# Reshaping a minibinder for a putative anti-sigma factor

Our target is a putative anti-sigma regulatory factor, serine/threonine protein kinase.

Target sequence: MPTGSASESPHLAPAGFRHDAFVYTDDDDFVRQAVTYVHDGLAAGETVVAVLPEVRNSLLRKELDGVADQVVFLDMTQLGRNPARIIPLWRTLLDQAPDIPLRGLGEPAYPGRTPSELAEAALHELLLDVAFEHTSPFHLRCPYSASLPIRPAEVHVSAAGPARTAAERVFRTPLAAVPAQARQREFGRDDLTEVRYEVNTAAKELGMPAGRIEDIELALHEICTNSVRFGGGQGRLSWWTADGNLVCDVADGGRIDDLLVGRVLPPADGLGGRGVWLAHQLCDLVQIRSGDTGTQVRLHTRLR

Starting binder: MEDREERFDRRLDRLAKRFKKRVDNPEDKRYVSRLVEAFREYFPLVLQVATEDDTEELVDEFVSAVDEFIEHELEERREL

The predicted pose of the binder on its target:
């Protein structure tokens, strides 16, 4: 004899991901819109997580006052300085409590990002709809400062098909050209050690802290190894400085079909994806573009 | 009683020591340390949302994933 349960959640739908945005003009405007969103989540019994720059976390904490302790606050400028680090966080949060709806407030495109960082934040917003096409209930709302050049409607499509198409267009389009003054080096399997040495030397001459030099050296090893193993056996490394960063570009003739490469912790047997994931963790920004003419991976590491 | 971050750190330290014993040269030992540090920096931010009931399972799953990740990275380094 079947017995019905009275404790079902009728607002849970297939796919379960809702992804939207609001624009704020100043701190008061941000607070008004964010507080309402947070309160709605708390009243609904949802897990509420705010991933914002600390200045906005502080504003929101102050306004929430006595209920702020019910909200998890994370610093987007730490966790998501490289926007590719953000999807794994949301995935982990969903996996920890799949029976409780997740309500996120995330600002990956915060003021003060470089143009390259903003481009990656915009791509990230499209990839969210791809990554969470089939998920437990998850509502993610993204604040945008009115001062930014990103138009939220262009990256908040709330459907995986259109988002995948838009993300592919971006992913398949080559990055801005390597500057004419950049140093360049062709490499193959036998050159991997020398390539790392050349960049290490350049980084030391630039006065980079030893820890950052170690990080870029490791990240480059992983990316150049991918060129050897999966990119046709050879590649071209270019490096220069821009916007306070050492920038290293690795180009090869290979192709990457996985739009989410390096944006989730790969399975142990995932070919090539482990190195990309590691590069994202070690570098302040990683841009990947791959299409019919080849693959580029561009690594950015702050000089200071 | 040991908190979740301390338990994770201790298990990562044991894992790092185990892998470092398996490699002979100092560069591979540093490589293991860099990999472990990347995972160590990521995990505590996620723990802030974990429930009490989930803590041991989360630690076990993450340590297992780190173990497998390092195993495959060291295998790939030997091939080059």
């Amino acid at each position: 004899m079947p017995t019905g349960s009275a404790s079902e959640s009728p607002h849970l739908a297939p796919a379960g991901f809702r992804h939207d945005a609001f624009v704020y003009t100043d701190d008061d405007d941000f607070v008004r819109q964010a507080v309402t969103y947070v309160h709605d989540g708390l009243a609904a019994g949802e897990t509420v997580v705010a991933v914002l720059p600390e200045v906005r976390n502080s504003l929101l904490r102050k306004e929430l006052d006595g209920v702020a302790d019910q909200v998890v606050f994370l610093d987007m400028t730490q966790l998501g300085r490289n926007p590719a680090r953000i999807i794994p966080l949301w995935r982990t949060l969903l996996d920890q409590a799949p029976d409780i709806p997740l309500r996120g407030l995330g600002e990956p495109a915060y003021p003060g990002r470089t143009p390259s960082e903003l481009a990656e934040a915009a791509l990230h917003e499209l990839l969210l709809d791809v990554a969470f096409e089939h998920t437990s209930p998850f509502h993610l709302r993204c604040p945008y400062s009115a001062s930014l050049p990103i138009r939220p409607a262009e990256v908040h499509v709330s459907a995986a098909g259109p988002a995948r198409t838009a993300a592919e267009r971006v992913f398949r389009t080559p990055l801005a050209a390597v500057p004419a003054q950049a140093r360049q080096r062709e490499f193959g399997r036998d050159d991997l050690t020398e390539v790392r040495y050349e960049v290490n030397t350049a980084a030391k001459e630039l006065g980079m802290p030893a820890g950052r030099i170690e990080d870029i050296e490791l990240a480059l090893h992983e990316i150049c190894t991918n060129s050897v193993r999966f990119g046709g056996g050879q590649g071209r490394l270019s490096w220069w400085t821009a916007d306070g960063n050492l920038v290293c570009d690795v180009a090869d003739g290979g192709r990457i079909d996985d739009l989410l490469v390096g944006r989730v912790l790969p399975p142990a047997d995932g070919l090539g994806g482990r190195g990309v994931w590691l590069a994202h963790q070690l570098c302040d920004l990683v841009q990947i573009r791959s299409g019919d003419t080849g693959t580029q991976v561009r690594l950015h590491t702050r000089l200071r | 009683m040991e908190d979740r971050e301390e338990r994770f750190d201790r298990r990562l330290d044991r894992l790092a020591k185990r892998f470092k014993k398996r490699v002979d040269n100092p560069e591979d030992k540093r490589y293991v340390s860099r990999l472990v540090e990347a995972f160590r920096e990521y995990f505590p931010l996620v723990l802030q949302v974990a429930t009490e009931d989930d803590t041991e399972e989360l630690v076990d799953e993450f340590v297992s994933a780190v173990d497998e990740f390092i195993e495959h990275e060291l295998e790939e380094r030997r091939e080059l």

Every structure and outcome here is a computational prediction, untested by experiment.

## The charged end of helix 3 and the face of helix 2

We begin with E73K/E76R, and the predicted interface is plausibly as stable as before. The binder's Glu73 pairs with target Arg274 but sits near target Glu222; lysine pairs with Glu222 instead. At binder position 76, arginine gives up salt bridges to target Arg229 and Arg274 and faces a like charge. Perhaps the effects cancel. The starting binder remains our working design.

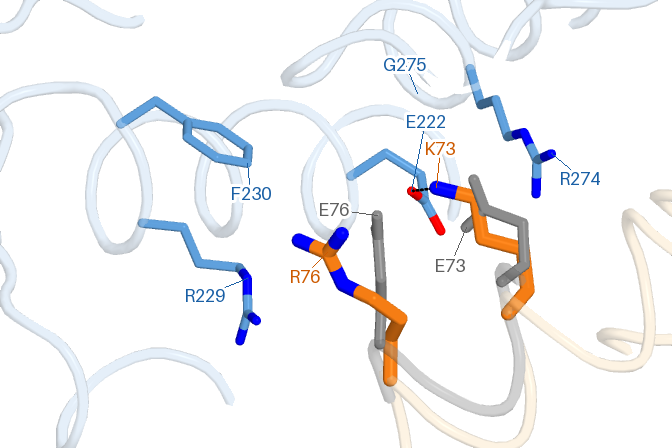
E73K/E76R near target Glu222, Arg229 and Arg274, with old side chains gray, new ones orange and target residues blue. Here and below, any dashes link polar atoms that lie close in one sampled model; the text goes by what most predictions agree on, which may be fewer bonds.

L35A/Y42H/L58F/E79Y is likely a wash, by prediction, so we leave it. The smaller residues on helix 2 loosen contact with target Leu278 and Pro88, and Tyr79 loses the salt bridge to target Arg229. Possibly in compensation, the binder's Phe58 reaches target Thr92.

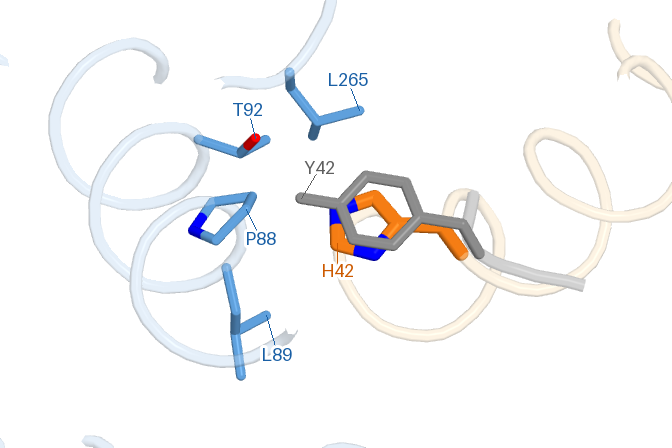
Y42H beside target Pro88 and Leu265.

## Along helix 3

When F69Y/E76W is modeled, the complex is destabilized. In the working design, Phe69 nestles among target Leu265, Pro266, Arg274 and Trp277. Burying a hydroxyl there could be costly, as could losing the acid at 76, but the mutant cannot be placed reliably, so these are guesses.

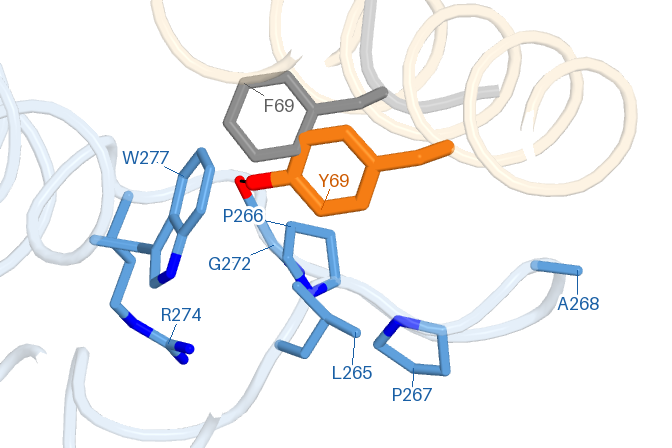
F69Y among target Leu265, Pro266, Arg274 and Trp277.

F69K/E73P may, the prediction says, make the binder less potent than the working design. Again there is no trustworthy binding geometry to inspect. On general grounds, lysine brings charge to a largely hydrophobic site, while proline removes the partner of target Arg274 and tends to break helices.

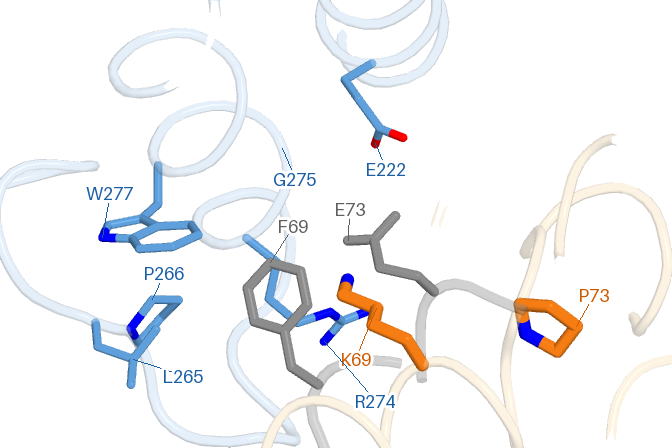
F69K/E73P laid onto the earlier design's pose, near target Glu222, Arg274 and Trp277.

L35I/E76D gives a predicted gain in affinity and becomes our working design. Yet Ile35 only grazes target Leu278, where leucine packed, and the shorter Asp76 keeps the salt bridge to target Arg229 without the one to Arg274. The contacts do not explain this gain.

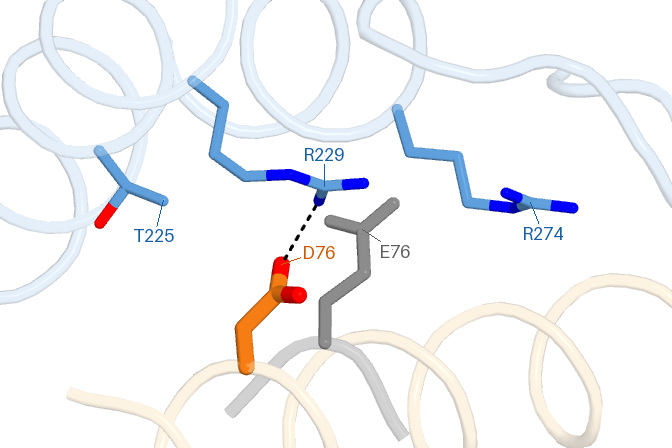
E76D beside target Thr225, Arg229 and Arg274.

## Aromatic contacts across both helices

Modeled with the target, Y31F/D54K/F69W is seemingly a stronger binder. Phe31 gives up tyrosine's hydrogen bond to target Arg196 but stays against Leu218. The longer Lys54 reaches target Gln96. Binder position 69, which by now rests only on target Arg274, regains Pro266 and Trp277 with tryptophan's larger ring. Broader packing may be the reason, though no change is isolated. We carry all three forward.

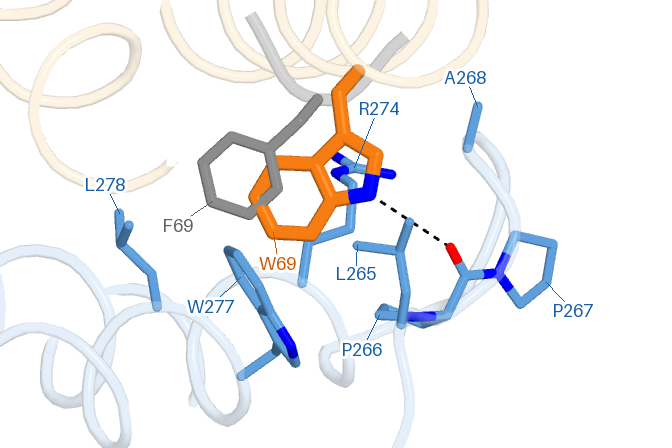
F69W among target Pro266, Arg274 and Trp277.

After E27T/F31L/E73A, the predicted interface is plausibly less stable. Removing the binder's two glutamates removes salt bridges to target Arg196 and Arg274, and Leu31 keeps target Leu218 but no longer reaches Glu222. New contacts elsewhere apparently fail to cover these losses.

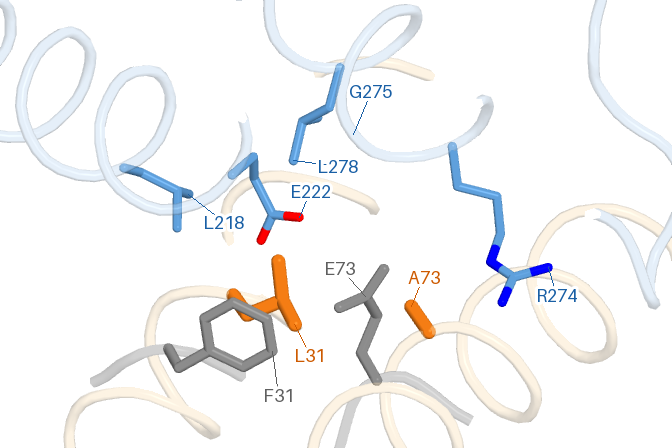
E73A and F31L near target Leu218, Glu222 and Arg274.

## The hydrophobic middle and end of helix 2

F39H/V49F is predicted to be a likely setback. The binder's Phe39 lies against target Leu265 and Trp277; the more polar histidine keeps only Trp277. At binder position 49, phenylalanine finds target Val72 and Leu74 but loses Leu89, Thr92 and a backbone hydrogen bond to Gln96. Either polarity or bulk could be responsible.

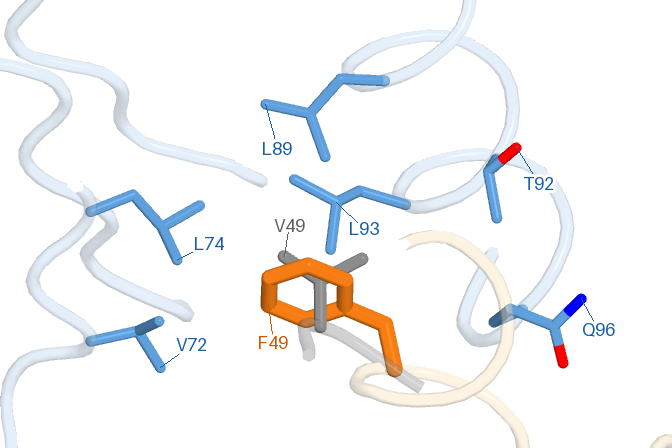
V49F among target Val72, Leu74, Leu93 and Gln96.

When we model F39A/Y42H, the complex is greatly destabilized. Ala39 makes no lasting contact, and His42 leaves target Trp277 for Gln281. Both binder salt bridges to target Arg274 also disappear. Since Y42H was tolerated in an earlier combination, suspicion falls on losing the ring at 39, although the backgrounds differ.

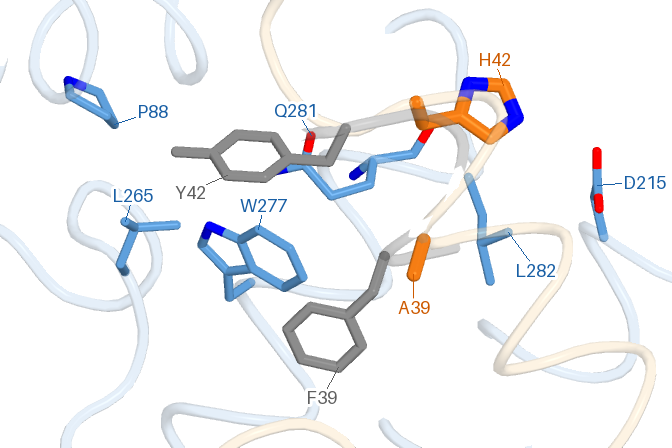
F39A/Y42H near target Leu265, Trp277 and Gln281.

Y42F/A65Y may make the binder more potent, according to the model. The binder shifts, and Phe42, lacking the hydroxyl, trades target Trp277 for Pro88. Where Ala65 merely brushed target Leu265, tyrosine lies against Arg274 and hydrogen-bonds to its backbone, plausibly filling unused space. This is now the working design.

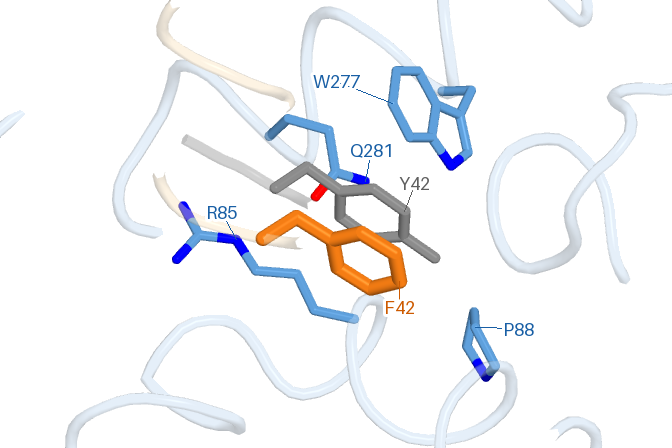
Y42F beside target Pro88 and Trp277.

## The center and both ends of the interface

For V46A/W69F/R77Y/E79S, predicted affinity rises, and we keep all four changes. The pose moves again. The binder's Trp69 had been left with a hydrogen bond to target Glu222; phenylalanine tucks against Arg274, Trp277 and Leu278. Unlike the unengaged arginine, Tyr77 meets target His221 and hydrogen-bonds to Glu222. Ala46 still touches target Thr92, while Ser79 drops a salt bridge to target Arg189. Notice that the preferred ring at 69 may depend on its neighbors.

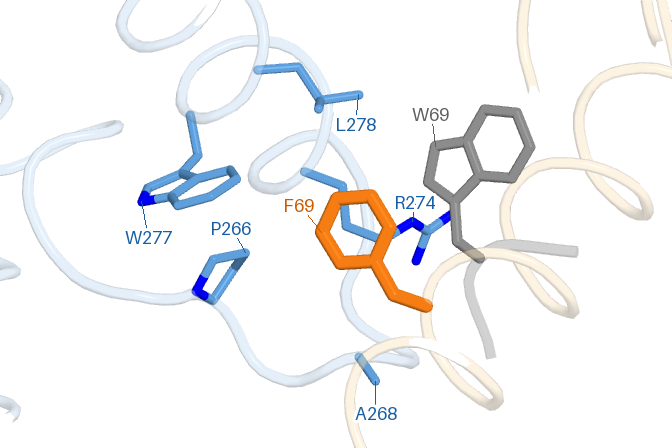
W69F, with the old binder laid onto the new pose, near target Arg274, Trp277 and Leu278.

The modeled R34H/A46Q/V49W/E73H mutant seems a weaker binder. The histidines exchange salt bridges to target Asp215 and Arg274 for hydrogen bonds. Gln46 adds a hydrogen bond to target Thr92, and Trp49 swaps target Thr47 for Leu74, while the binder's Phe42 loses target Leu89. Extra hydrogen bonds may not repay lost charge pairs or added bulk.

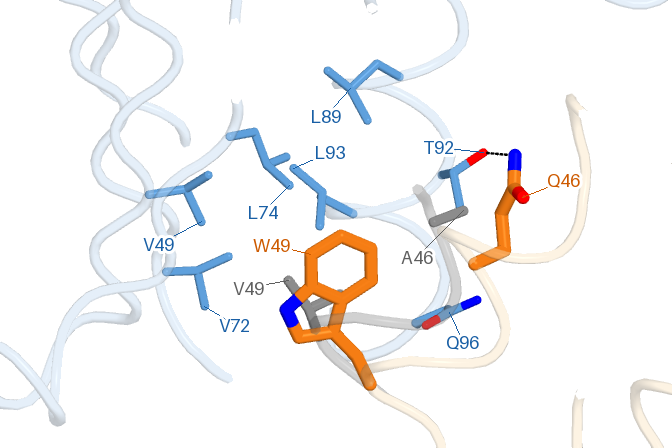
V49W and A46Q near target Val72, Leu74, Thr92 and Gln96.

## The rims

With L45A/F62Y, the predicted interface is plausibly more stable, and we adopt both changes. The binder's Leu45 touched target Leu79 and Leu89; alanine sits against Leu74 and Leu79, perhaps allowing a closer fit. Phe62 only skimmed the target, whereas tyrosine rests on its Thr92 and hydrogen-bonds to Gln96, which suits this partly polar edge.

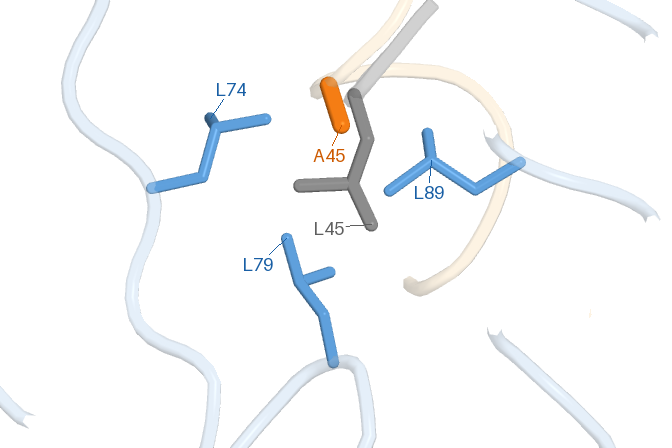
L45A among target Leu74, Leu79 and Leu89.

E27V/E68T/H72A likely makes no difference to predicted binding, so the working design stands. Val27 loses the salt bridge to target Arg196, and Ala72 largely releases target Ala268, Asp269 and Arg274. The binder's Thr68 picks up the first two, which may compensate.

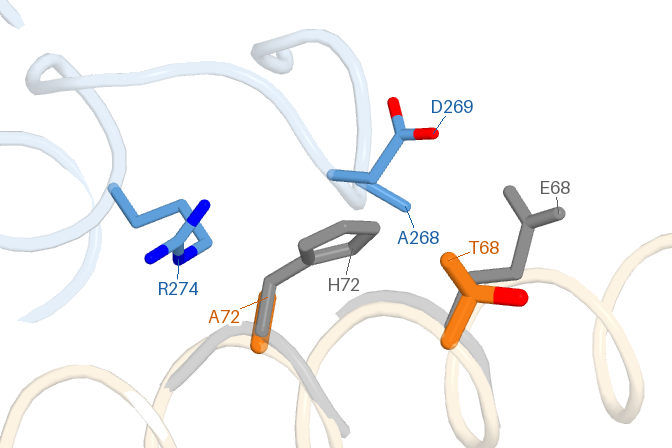
H72A and E68T beside target Ala268, Asp269 and Arg274.

## The whole interface

The best design, predicted to bind far better than the start, carries Y31F/L35I/Y42F/L45A/V46A/D54K/F62Y/A65Y/E76D/R77Y/E79S.

Its sequence: MEDREERFDRRLDRLAKRFKKRVDNPEDKRFVSRIVEAFREFFPAALQVATEDKTEELVDEYVSYVDEFIEHELEDYRSL

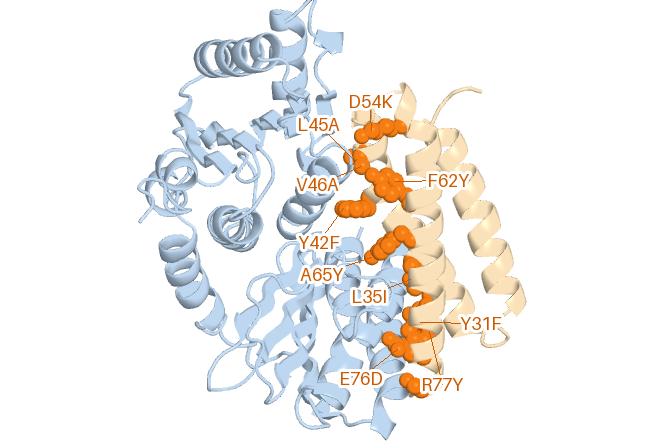
The final complex, with the target pale blue, the binder pale orange and side chains that differ from the start as orange spheres.

So what does this target want? The predictions favor a hydrophobic, aromatic center: binder Phe39, Phe42 and Phe69 around target Trp277, with Phe31 against target Leu218. Around it, they favor tyrosines that both pack and hydrogen-bond at binder positions 62, 65 and 77, small residues at 45 and 46, and valine at 49. The favored charges are binder Arg34 facing target Asp215, and acids at 73 and 76 near target Arg274 and Arg229.

The predictions argue against small or polar residues at binder position 39, large rings at 49, lysine or tyrosine at 69, and proline or other uncharged replacements at 73. Because every mutant combines changes, each of these preferences remains an inference.